Student: The target is histone H1 from Flavobacterium, possibly just one domain of it: MTFEQIKKLMRYGDYAILGEMLRINTEAAKMRFLRGDKEAKRAMELIVGTRKKMIAEFIKKRKNAPQS

The starting binder is an antibody Fv: VH: QVQLVQSGAEVKKPGASVKVSCKASGYTFTDSLMNWMRQAPGQGLEWMGWINVPYRFPTYADKFQGRVTFTLDTSISTAYMELSRLRSDDTAVYYCAREIKYGDKYEIDYWGQGTLVTVSS VL: DVVMTQSPLSLPVTLGQPASISCRSSQSLRINKDNSYLHWYLQKPGQSPQLLIYLASKRFSGVPDRFSGSGSGTDFTLKISRVEAEDVGVYYCMQGLLLPLTFGQGTKLEIK

The two are predicted to dock like this:
Amino acid sequence: MTFEQIKKLMRYGDYAILGEMLRINTEAAKMRFLRGDKEAKRAMELIVGTRKKMIAEFIKKRKNAPQS
Amino acid sequence: QVQLVQSGAEVKKPGASVKVSCKASGYTFTDSLMNWMRQAPGQGLEWMGWINVPYRFPTYADKFQGRVTFTLDTSISTAYMELSRLRSDDTAVYYCAREIKYGDKYEIDYWGQGTLVTVSS
Amino acid sequence: DVVMTQSPLSLPVTLGQPASISCRSSQSLRINKDNSYLHWYLQKPGQSPQLLIYLASKRFSGVPDRFSGSGSGTDFTLKISRVEAEDVGVYYCMQGLLLPLTFGQGTKLEIK
């Protein structure tokens, strides 16, 4: 994914999750991502990708039941 | 030997644009960021933003958002800063500076020689 | 924006004597318990800035060991144990943790 694509999928609190994964504070994690750090990029891709999969799986289960 | 060589001094009128170049040598250009700072005569240093070189993704200080553009030509290891709608208070020496990872942290370590941009009516 | 406040702004020093420069940030620069994103630069007359100290206390390659940095969080100090003529110039602290990156006002070190 590109940084622009990742940023569009990011949500409030994702930098805090990144900080936990990198074992640094939220502000430092944000700045590492904005600096283009490869590890920070991979970690953020995992955050947004896992959330997207989780949401999709839940919606799929709802389609096999009465509609929204 | 890390070296950043900037383009020469420029004189501009208010409302014009200026484009400063910064040619890098002595390191892997694509493993770094390029920062841009400026220093008005007799004043301190002001950060304008950076561009991460491998992803060509700029970050601008809010003060300059909308007036500044950072670009790259990686085939010649060169970064560019363009500032538009120049005002007299844009008169300054403009610096490029390399930012690279030392260990698990980033530092701005080597600076270009500076480019004087004078904006006068 | 994080405000970086240096003290003093003018520092006349006798050759061979120690010098000390203070830098205070309006917000914590701590990355974790051990590191703060604070750097020190020297701008010699007519030159561009050069890195002296990074992460508050680490000397950059080639910087003499008479330069030392200390502090964490919001309060930082640069010390020169024995001032030499080549140390003349303006010293800046800079924070690298929060956008926009910001510098102190500078401390002009002069030989009396």
């Amino acid at each position: 994914m590109t940084f622009e694509q990742i940023k569009k999928l990011m949500r409030y609190g994702d930098y805090a999750i990144l900080g936990e994964m990198l074992r640094i504070n939220t502000e430092a994690a944000k700045m590492r991502f904005l600096r283009g750090d490869k590890e920070a990029k991979r970690a953020m891709e995992l955050i947004v990708g896992t959330r997207k999969k989780m949401i999709a799986e839940f919606i799929k289960k709802r389609k096999n039941a009465p509609q929204s | 030997q890390v070296q950043l060589v900037q383009s020469g001094a420029e004189v501009k009128k208010p409302g014009a644009s200026v484009k400063v170049s910064c040619k890098a040598s002595g390191y892997t250009f694509t493993d770094s960021l390029m920062n841009w700072m400026r220093q008005a005569p007799g004043q301190g240093l002001e950060w304008m933003g950076w561009i991460n070189v491998p992803y060509r993704f700029p970050t601008y200080a809010d003060k300059f958002q909308g007036r500044v553009t950072f670009t790259l030509d990686t085939s010649i290891s060169t970064a560019y800063m363009e500032l538009s709608r120049l005002r007299s208070d844009d008169t300054a020496v403009y610096y490029c500076a390399r930012e690279i990872k030392y260990g698990d942290k980033y530092e701005i370590d080597y600076w270009g020689q500076g480019t004087l941009v004078t904006v006068s009516s | 924006d994080v405000v970086m406040t240096q003290s003093p702004l003018s520092l006349p020093v006798t050759l061979g004597q120690p010098a000390s420069i203070s830098c205070r940030s309006s917000q914590s620069l701590r990355i974790n318990k051990d590191n703060s994103y604070l750097h020190w630069y020297l701008q010699k007359p007519g030159q561009s800035p050069q890195l002296l100290i990074y992460l508050a206390s680490k000397r950059f390659s080639g910087v003499p060991d008479r330069f030392s940095g200390s502090g964490s969080g919001t309060d930082f100090t640069l010390k020169i144990s024995r001032v030499e003529a080549e140390d003349v110039g303006v010293y800046y602290c800079m924070q690298g943790l929060l956008l926009p990156l910001t510098f102190g006002q500078g401390t002009k070190l002069e030989i009396k």

Where do they meet?

Tutor: The site covers the target's helices and loops from about Arg23 to Lys41, plus the helix around Phe3. Binder residues carry H: or L: for the heavy or light chain, target residues have no prefix, and numbering is sequential along each chain. All structures and outcomes here are computed, and none is confirmed by experiment.

Student: The first step is H:p.Lys105Tyr, in CDR-H3. What happens?

Tutor: The modelled interface improves, and this becomes the running best. H:Lys105 holds a positive charge near Arg32, whereas the neutral tyrosine only grazes Ile24. Relief of repulsion is the likely benefit, despite H:Tyr106 losing a hydrogen bond to Asp37.

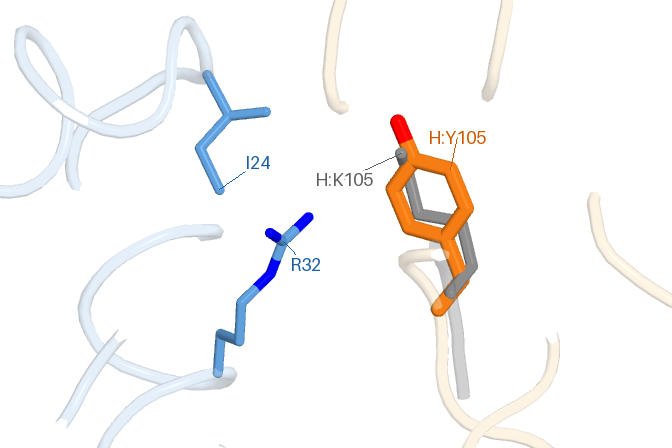
H:p.Lys105Tyr is shown with Ile24 and Arg32, with the old side chain gray, the new one orange and target residues blue. Each close-up shows one of several predicted models, with close polar atoms joined by dashes; some don't hold up in repeat predictions, and the text doesn't count them.

Student: What about H:p.Leu33Phe in CDR-H1 with H:p.Tyr106Arg in CDR-H3?

Tutor: Predicted affinity is far lower. Both original residues rest against Arg35, and H:Tyr106 also contacts Asp37 and hydrogen-bonds to its backbone. The variant cannot be placed reliably. Extra bulk or positive charge beside Arg35 could be responsible.

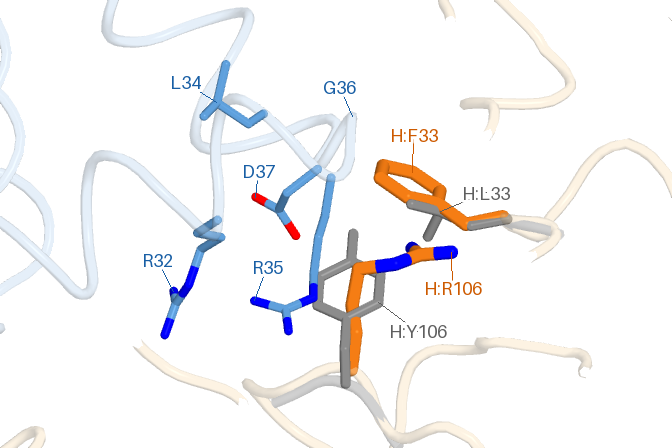
H:p.Tyr106Arg and H:p.Leu33Phe are laid onto the earlier pose near Arg32, Arg35 and Asp37.

Student: And H:p.Asp104Glu with H:p.Tyr106Leu, both in CDR-H3?

Tutor: The pair is predicted to weaken binding. The backbone hydrogen bond from H:Asp104 to Arg32 gives way to a glancing contact, and the leucine keeps Arg35 but loses Asp37. H:Asn52 gains a bond to the Arg35 backbone, apparently too little to compensate.

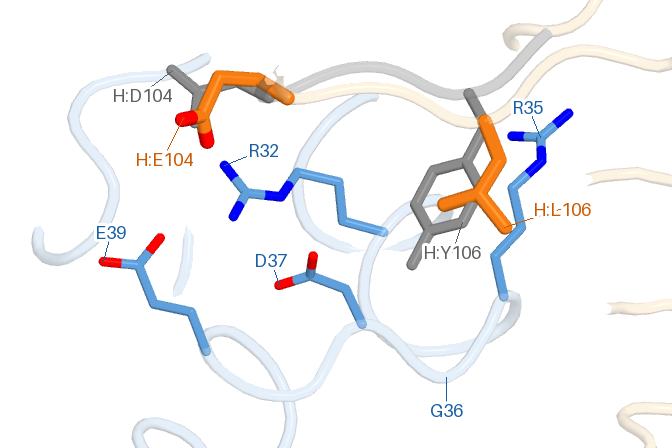
H:p.Tyr106Leu and H:p.Asp104Glu appear with Arg32, Arg35, Asp37 and Glu39.

Student: What does H:p.Phe57Lys do in CDR-H2?

Tutor: Predicted affinity is about the same, so phenylalanine stays. Its ring lies against Phe3, Glu4 and Lys7, while lysine forms a salt bridge with Glu4 but sits near the positive Lys7. These and other contact changes seem to cancel.

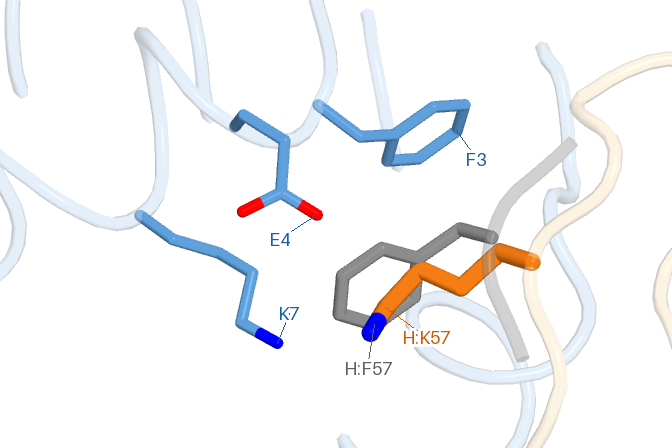
H:p.Phe57Lys is shown with Phe3, Glu4 and Lys7.

Student: How does H:p.Trp50Glu fare, in the same loop?

Tutor: By the model, it is far less likely to bind. Tryptophan spreads across Met31, Leu34 and Arg35, and with glutamate no dependable pose emerges. A smaller, charged side chain probably cannot replace that broad nonpolar surface, even with an arginine nearby.

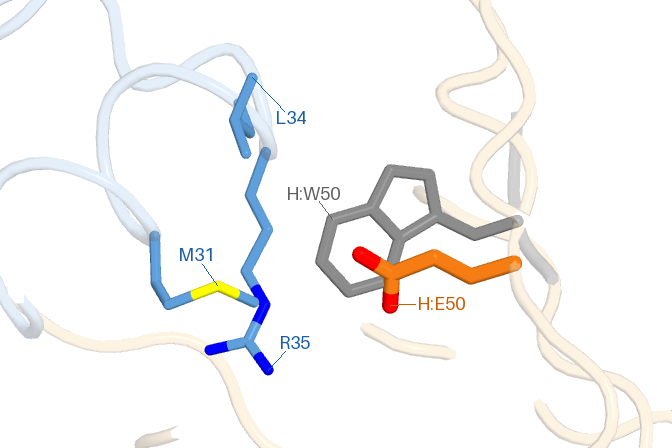
H:p.Trp50Glu is shown with Met31, Leu34 and Arg35.

Student: Suppose H:p.Leu33Arg comes with L:p.Leu101Ile, in CDR-L3?

Tutor: The modelled interface deteriorates sharply, leaving the binder's placement uncertain. H:Leu33 sits against Arg35, while L:Leu101 only brushes Met31 and Arg35. Arginine facing arginine is a plausible cause, but neither mutation is isolated.

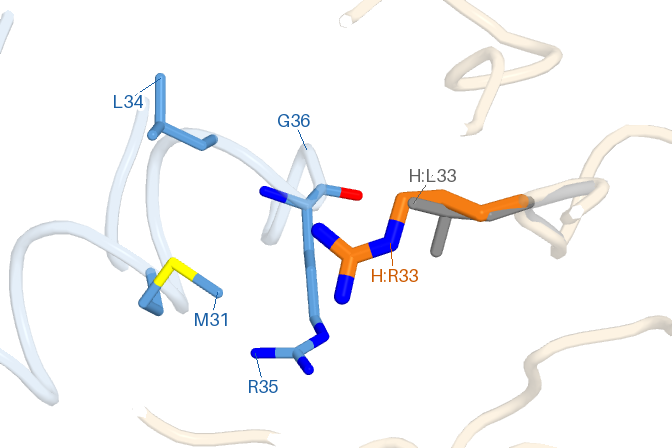
H:p.Leu33Arg is laid onto the earlier pose near Met31, Leu34, Arg35 and Gly36.

Student: What follows from H:p.Glu99Asp and H:p.Lys101His, in CDR-H3?

Tutor: Together they are predicted to weaken binding greatly. H:Glu99 forms a salt bridge with Arg35, and H:Lys101 with Asp37. The variant has no trustworthy pose, but aspartate is shorter and histidine mostly uncharged, so both bridges may suffer.

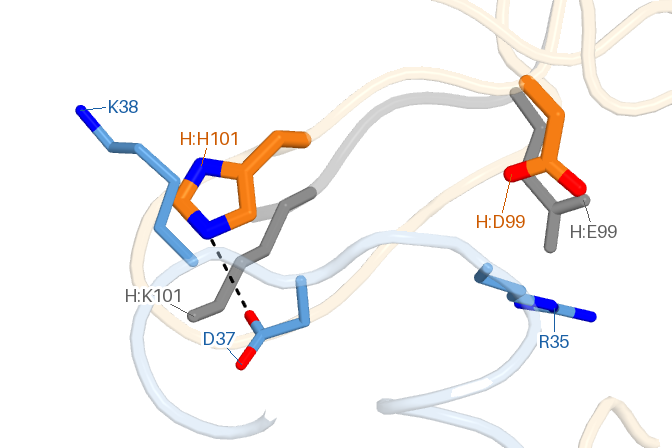
H:p.Lys101His and H:p.Glu99Asp appear with Arg35, Asp37 and Lys38.

Student: And H:p.Tyr106His alone?

Tutor: Predicted affinity is lower. Histidine still lies against Arg35 and Asp37 but lacks tyrosine's hydrogen bond to the Asp37 backbone. The smaller ring probably has too little reach.

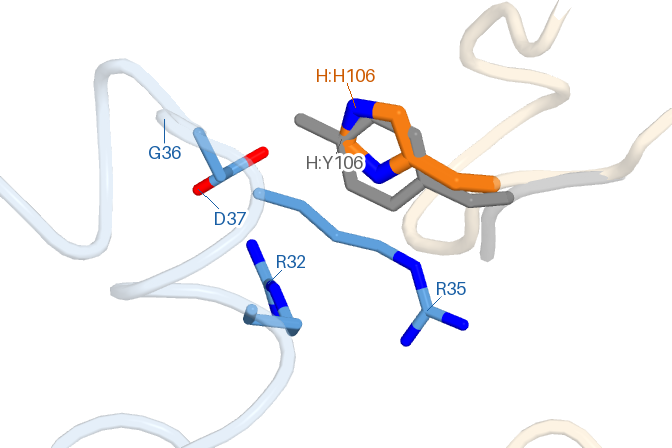
H:p.Tyr106His is shown with Arg32, Arg35, Gly36 and Asp37.

Student: What about H:p.Tyr55Glu in CDR-H2 with L:p.Ile31Glu in CDR-L1?

Tutor: This step is predicted to strengthen binding, and both mutations join the running best. H:Tyr55 contacts Phe3, Gly36 and Lys41; its replacement keeps Phe3 and forms a salt bridge with Lys41. L:Glu31 retains the packing against Ile24 and Ala28, and trades hydrogen bonds with Asn25 for a salt bridge with Arg32. Matching the target's positive charges probably helps, though each mutation's share is unknown.

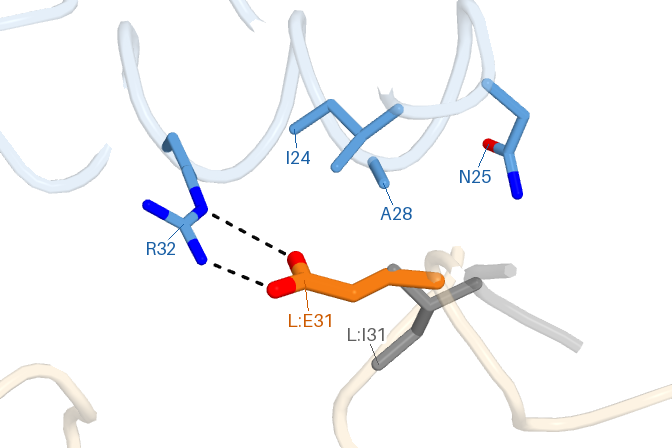
L:p.Ile31Glu is shown with Ile24, Asn25, Ala28 and Arg32.

Student: How do H:p.Trp50Asp, H:p.Phe57Met and H:p.Tyr105Gln do together?

Tutor: Predicted affinity falls steeply, and no reliable complex emerges. In the running best, H:Trp50 covers Met31, Leu34 and Arg35, H:Phe57 meets Phe3, Glu4 and Lys7, and H:Tyr105 skims Arg32. The earlier glutamate at H:50 makes losing tryptophan a suspect, without clearing the other mutations.

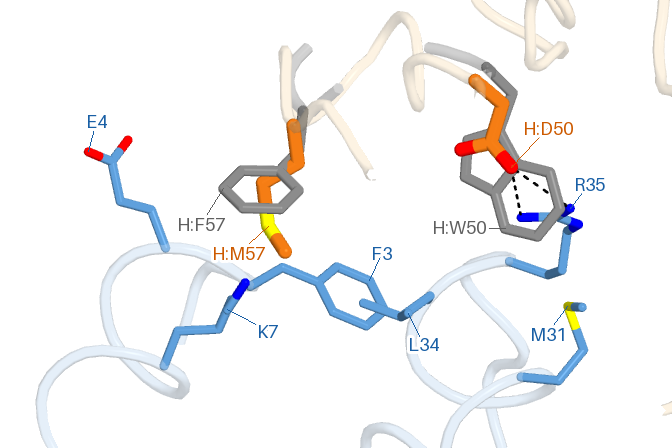
H:p.Phe57Met and H:p.Trp50Asp appear with Phe3, Lys7, Met31, Leu34 and Arg35.

Student: And H:p.Leu33Tyr and H:p.Tyr106Ser, with L:p.Leu97Val in CDR-L3?

Tutor: The model finds this variant far less likely to bind and cannot settle its position. H:Leu33 and H:Tyr106 both contact Arg35, and L:Leu97 contacts Ala28. Enlarging one neighbor of Arg35 while shrinking another may spoil the fit, and valine may also contribute.

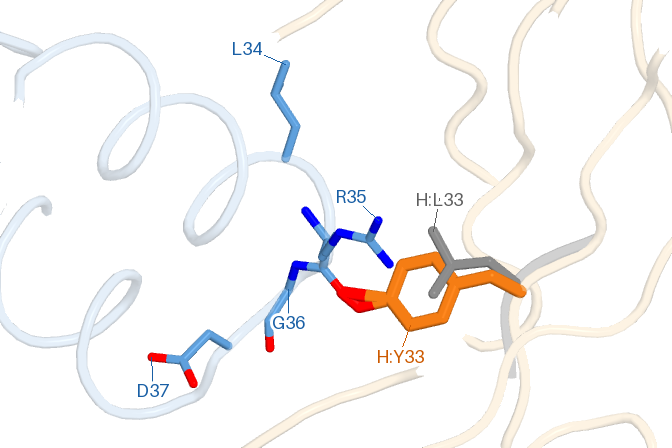
H:p.Leu33Tyr is shown with Leu34, Arg35, Gly36 and Asp37.

Student: What happens with H:p.Glu55Tyr and L:p.Glu31Tyr?

Tutor: The modelled interface deteriorates, so both glutamates stay. The tyrosines preserve contact with Phe3, Ile24 and Ala28 but lose the salt bridges to Lys41 and Arg32. Like charges also draw close, H:Lys101 to Arg32 and H:Asp104 to Glu39, which suggests a poorer electrostatic match.

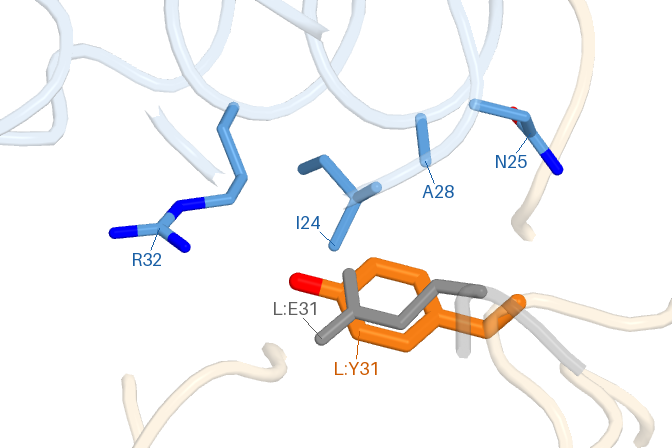
L:p.Glu31Tyr is shown with Ile24, Asn25, Ala28 and Arg32.

Student: What does L:p.Leu98His do in CDR-L3?

Tutor: Predicted affinity is higher, and histidine enters the running best. Both side chains lie against Glu27, so the contacts do not explain the gain. A polar ring may suit an acidic neighbor better than leucine does.

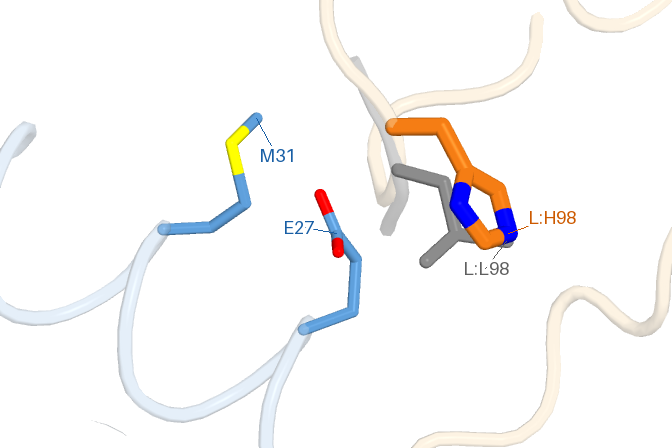
L:p.Leu98His is shown with Glu27 and Met31.

Student: And H:p.Phe57Arg?

Tutor: Predicted binding is essentially unchanged, and the running best stands. Arginine keeps Phe3, loses Lys7 and hydrogen-bonds to the Leu34 backbone. H:Asn52 shifts its own bond from that backbone to Arg35's, and H:Glu55 leaves Phe3. It looks like an even trade.

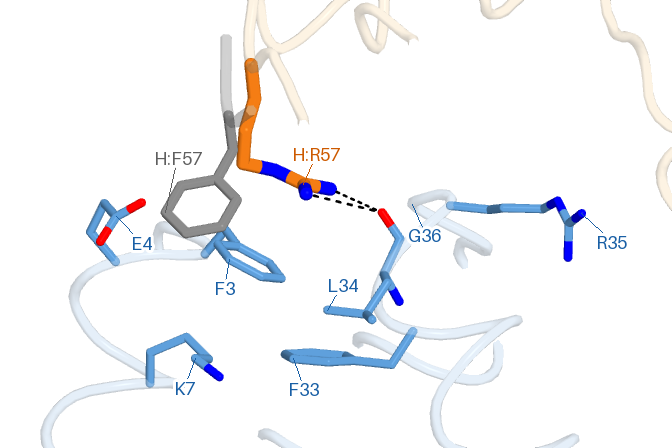
H:p.Phe57Arg is shown with Phe3, Lys7, Leu34 and Arg35.

Student: What if H:p.Phe57Arg comes with H:p.Pro54Glu, also in CDR-H2, and L:p.Glu31Ile?

Tutor: The modelled interface improves, and all three are carried forward. H:Pro54 has no consistent target contact, whereas glutamate forms a salt bridge with Lys38. H:Arg57 again bonds to the Leu34 backbone. L:Ile31 gives up the Arg32 salt bridge but regains a backbone-to-backbone bond with Asn25, and H:Glu55 loses its bridge to Lys41. Since the arginine alone is neutral, the Lys38 bridge is a plausible contributor, though it is not isolated.

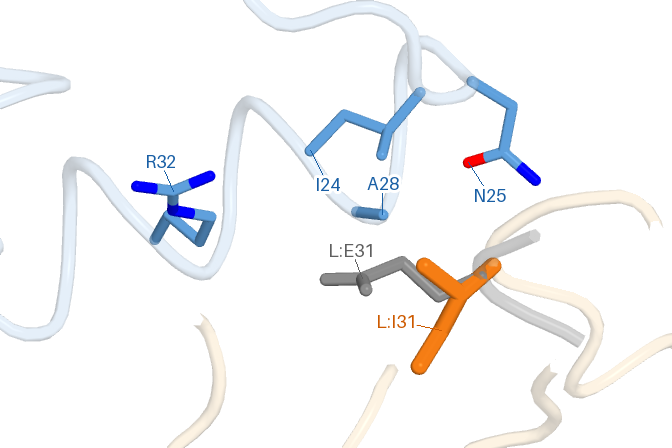
L:p.Glu31Ile is shown with Ile24, Asn25, Ala28 and Arg32.

Student: How about H:p.Met34Ile, in CDR-H1?

Tutor: By the model, it is about as likely to bind, so methionine stays. Neither residue makes lasting contact with the target, which fits that result.

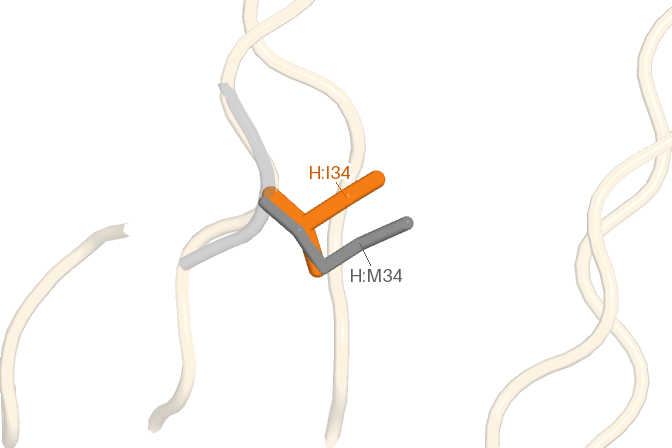
H:p.Met34Ile is shown with no target residue close enough to draw.

Student: And H:p.Leu33Tyr with H:p.Arg57Tyr?

Tutor: Predicted affinity is far lower. H:Tyr33 keeps the Arg35 contact and adds hydrogen bonds to the Arg35 and Gly36 backbones. H:Tyr57 loses the Leu34 bond but meets Phe3 and Glu4 and bonds to Lys7, while H:Tyr105 leaves Arg32. These contacts do not explain so large a drop, and extra hydrogen bonds evidently guarantee nothing.

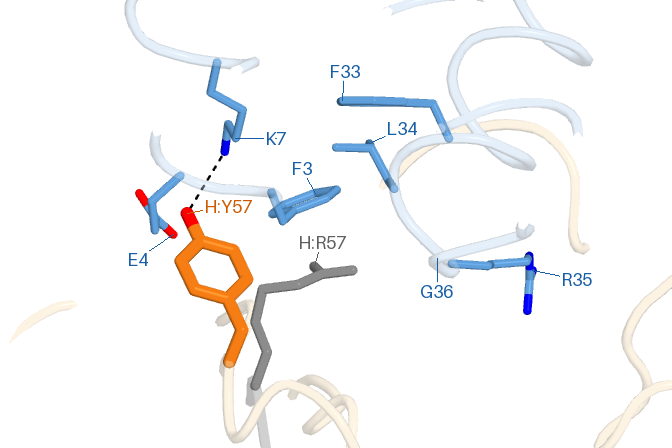
H:p.Arg57Tyr is shown with Phe3, Glu4, Lys7 and Leu34.

Student: Which variant ranks highest overall?

Tutor: The one carrying H:p.Pro54Glu, H:p.Tyr55Glu, H:p.Phe57Arg, H:p.Lys105Tyr and L:p.Leu98His. Its interface is modelled with confidence, and its predicted affinity is far higher than the start's. Its sequence is: VH: QVQLVQSGAEVKKPGASVKVSCKASGYTFTDSLMNWMRQAPGQGLEWMGWINVEERRPTYADKFQGRVTFTLDTSISTAYMELSRLRSDDTAVYYCAREIKYGDYYEIDYWGQGTLVTVSS VL: DVVMTQSPLSLPVTLGQPASISCRSSQSLRINKDNSYLHWYLQKPGQSPQLLIYLASKRFSGVPDRFSGSGSGTDFTLKISRVEAEDVGVYYCMQGLHLPLTFGQGTKLEIK

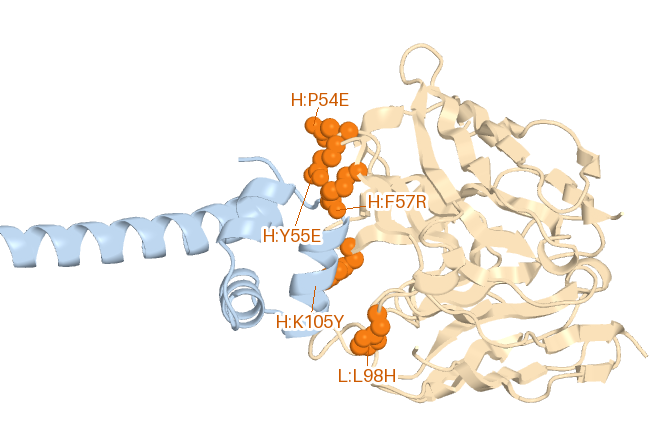
The whole final complex is shown with the target pale blue, the binder pale orange and side chains that differ from the start as orange spheres.

Student: So what does this target want from a binder?

Tutor: The predictions favor a close fit around Arg35, with leucine at H:33, tryptophan at H:50, tyrosine at H:106 and a salt bridge from H:Glu99, while H:Lys101 pairs with Asp37. In the light chain, L:Ile31, L:Leu97 and L:Leu99 supply nonpolar contact with Ile24, Ala28 and Met31, and the CDR-L1 backbone bonds to Asn25.

Around that core, they favor tyrosine over lysine at H:105 near Arg32, and histidine over leucine at L:98 near Glu27. Acidic CDR-H2 residues toward Lys38 and Lys41 also look useful, though only tested in combinations, and H:57 accepts phenylalanine, lysine or arginine. The predictions argue against an acid at H:50 or histidine at H:106. With less certainty about which mutation is responsible, they also disfavor larger residues at H:33, other replacements at H:106, and shortening the charged pair at H:99 and H:101.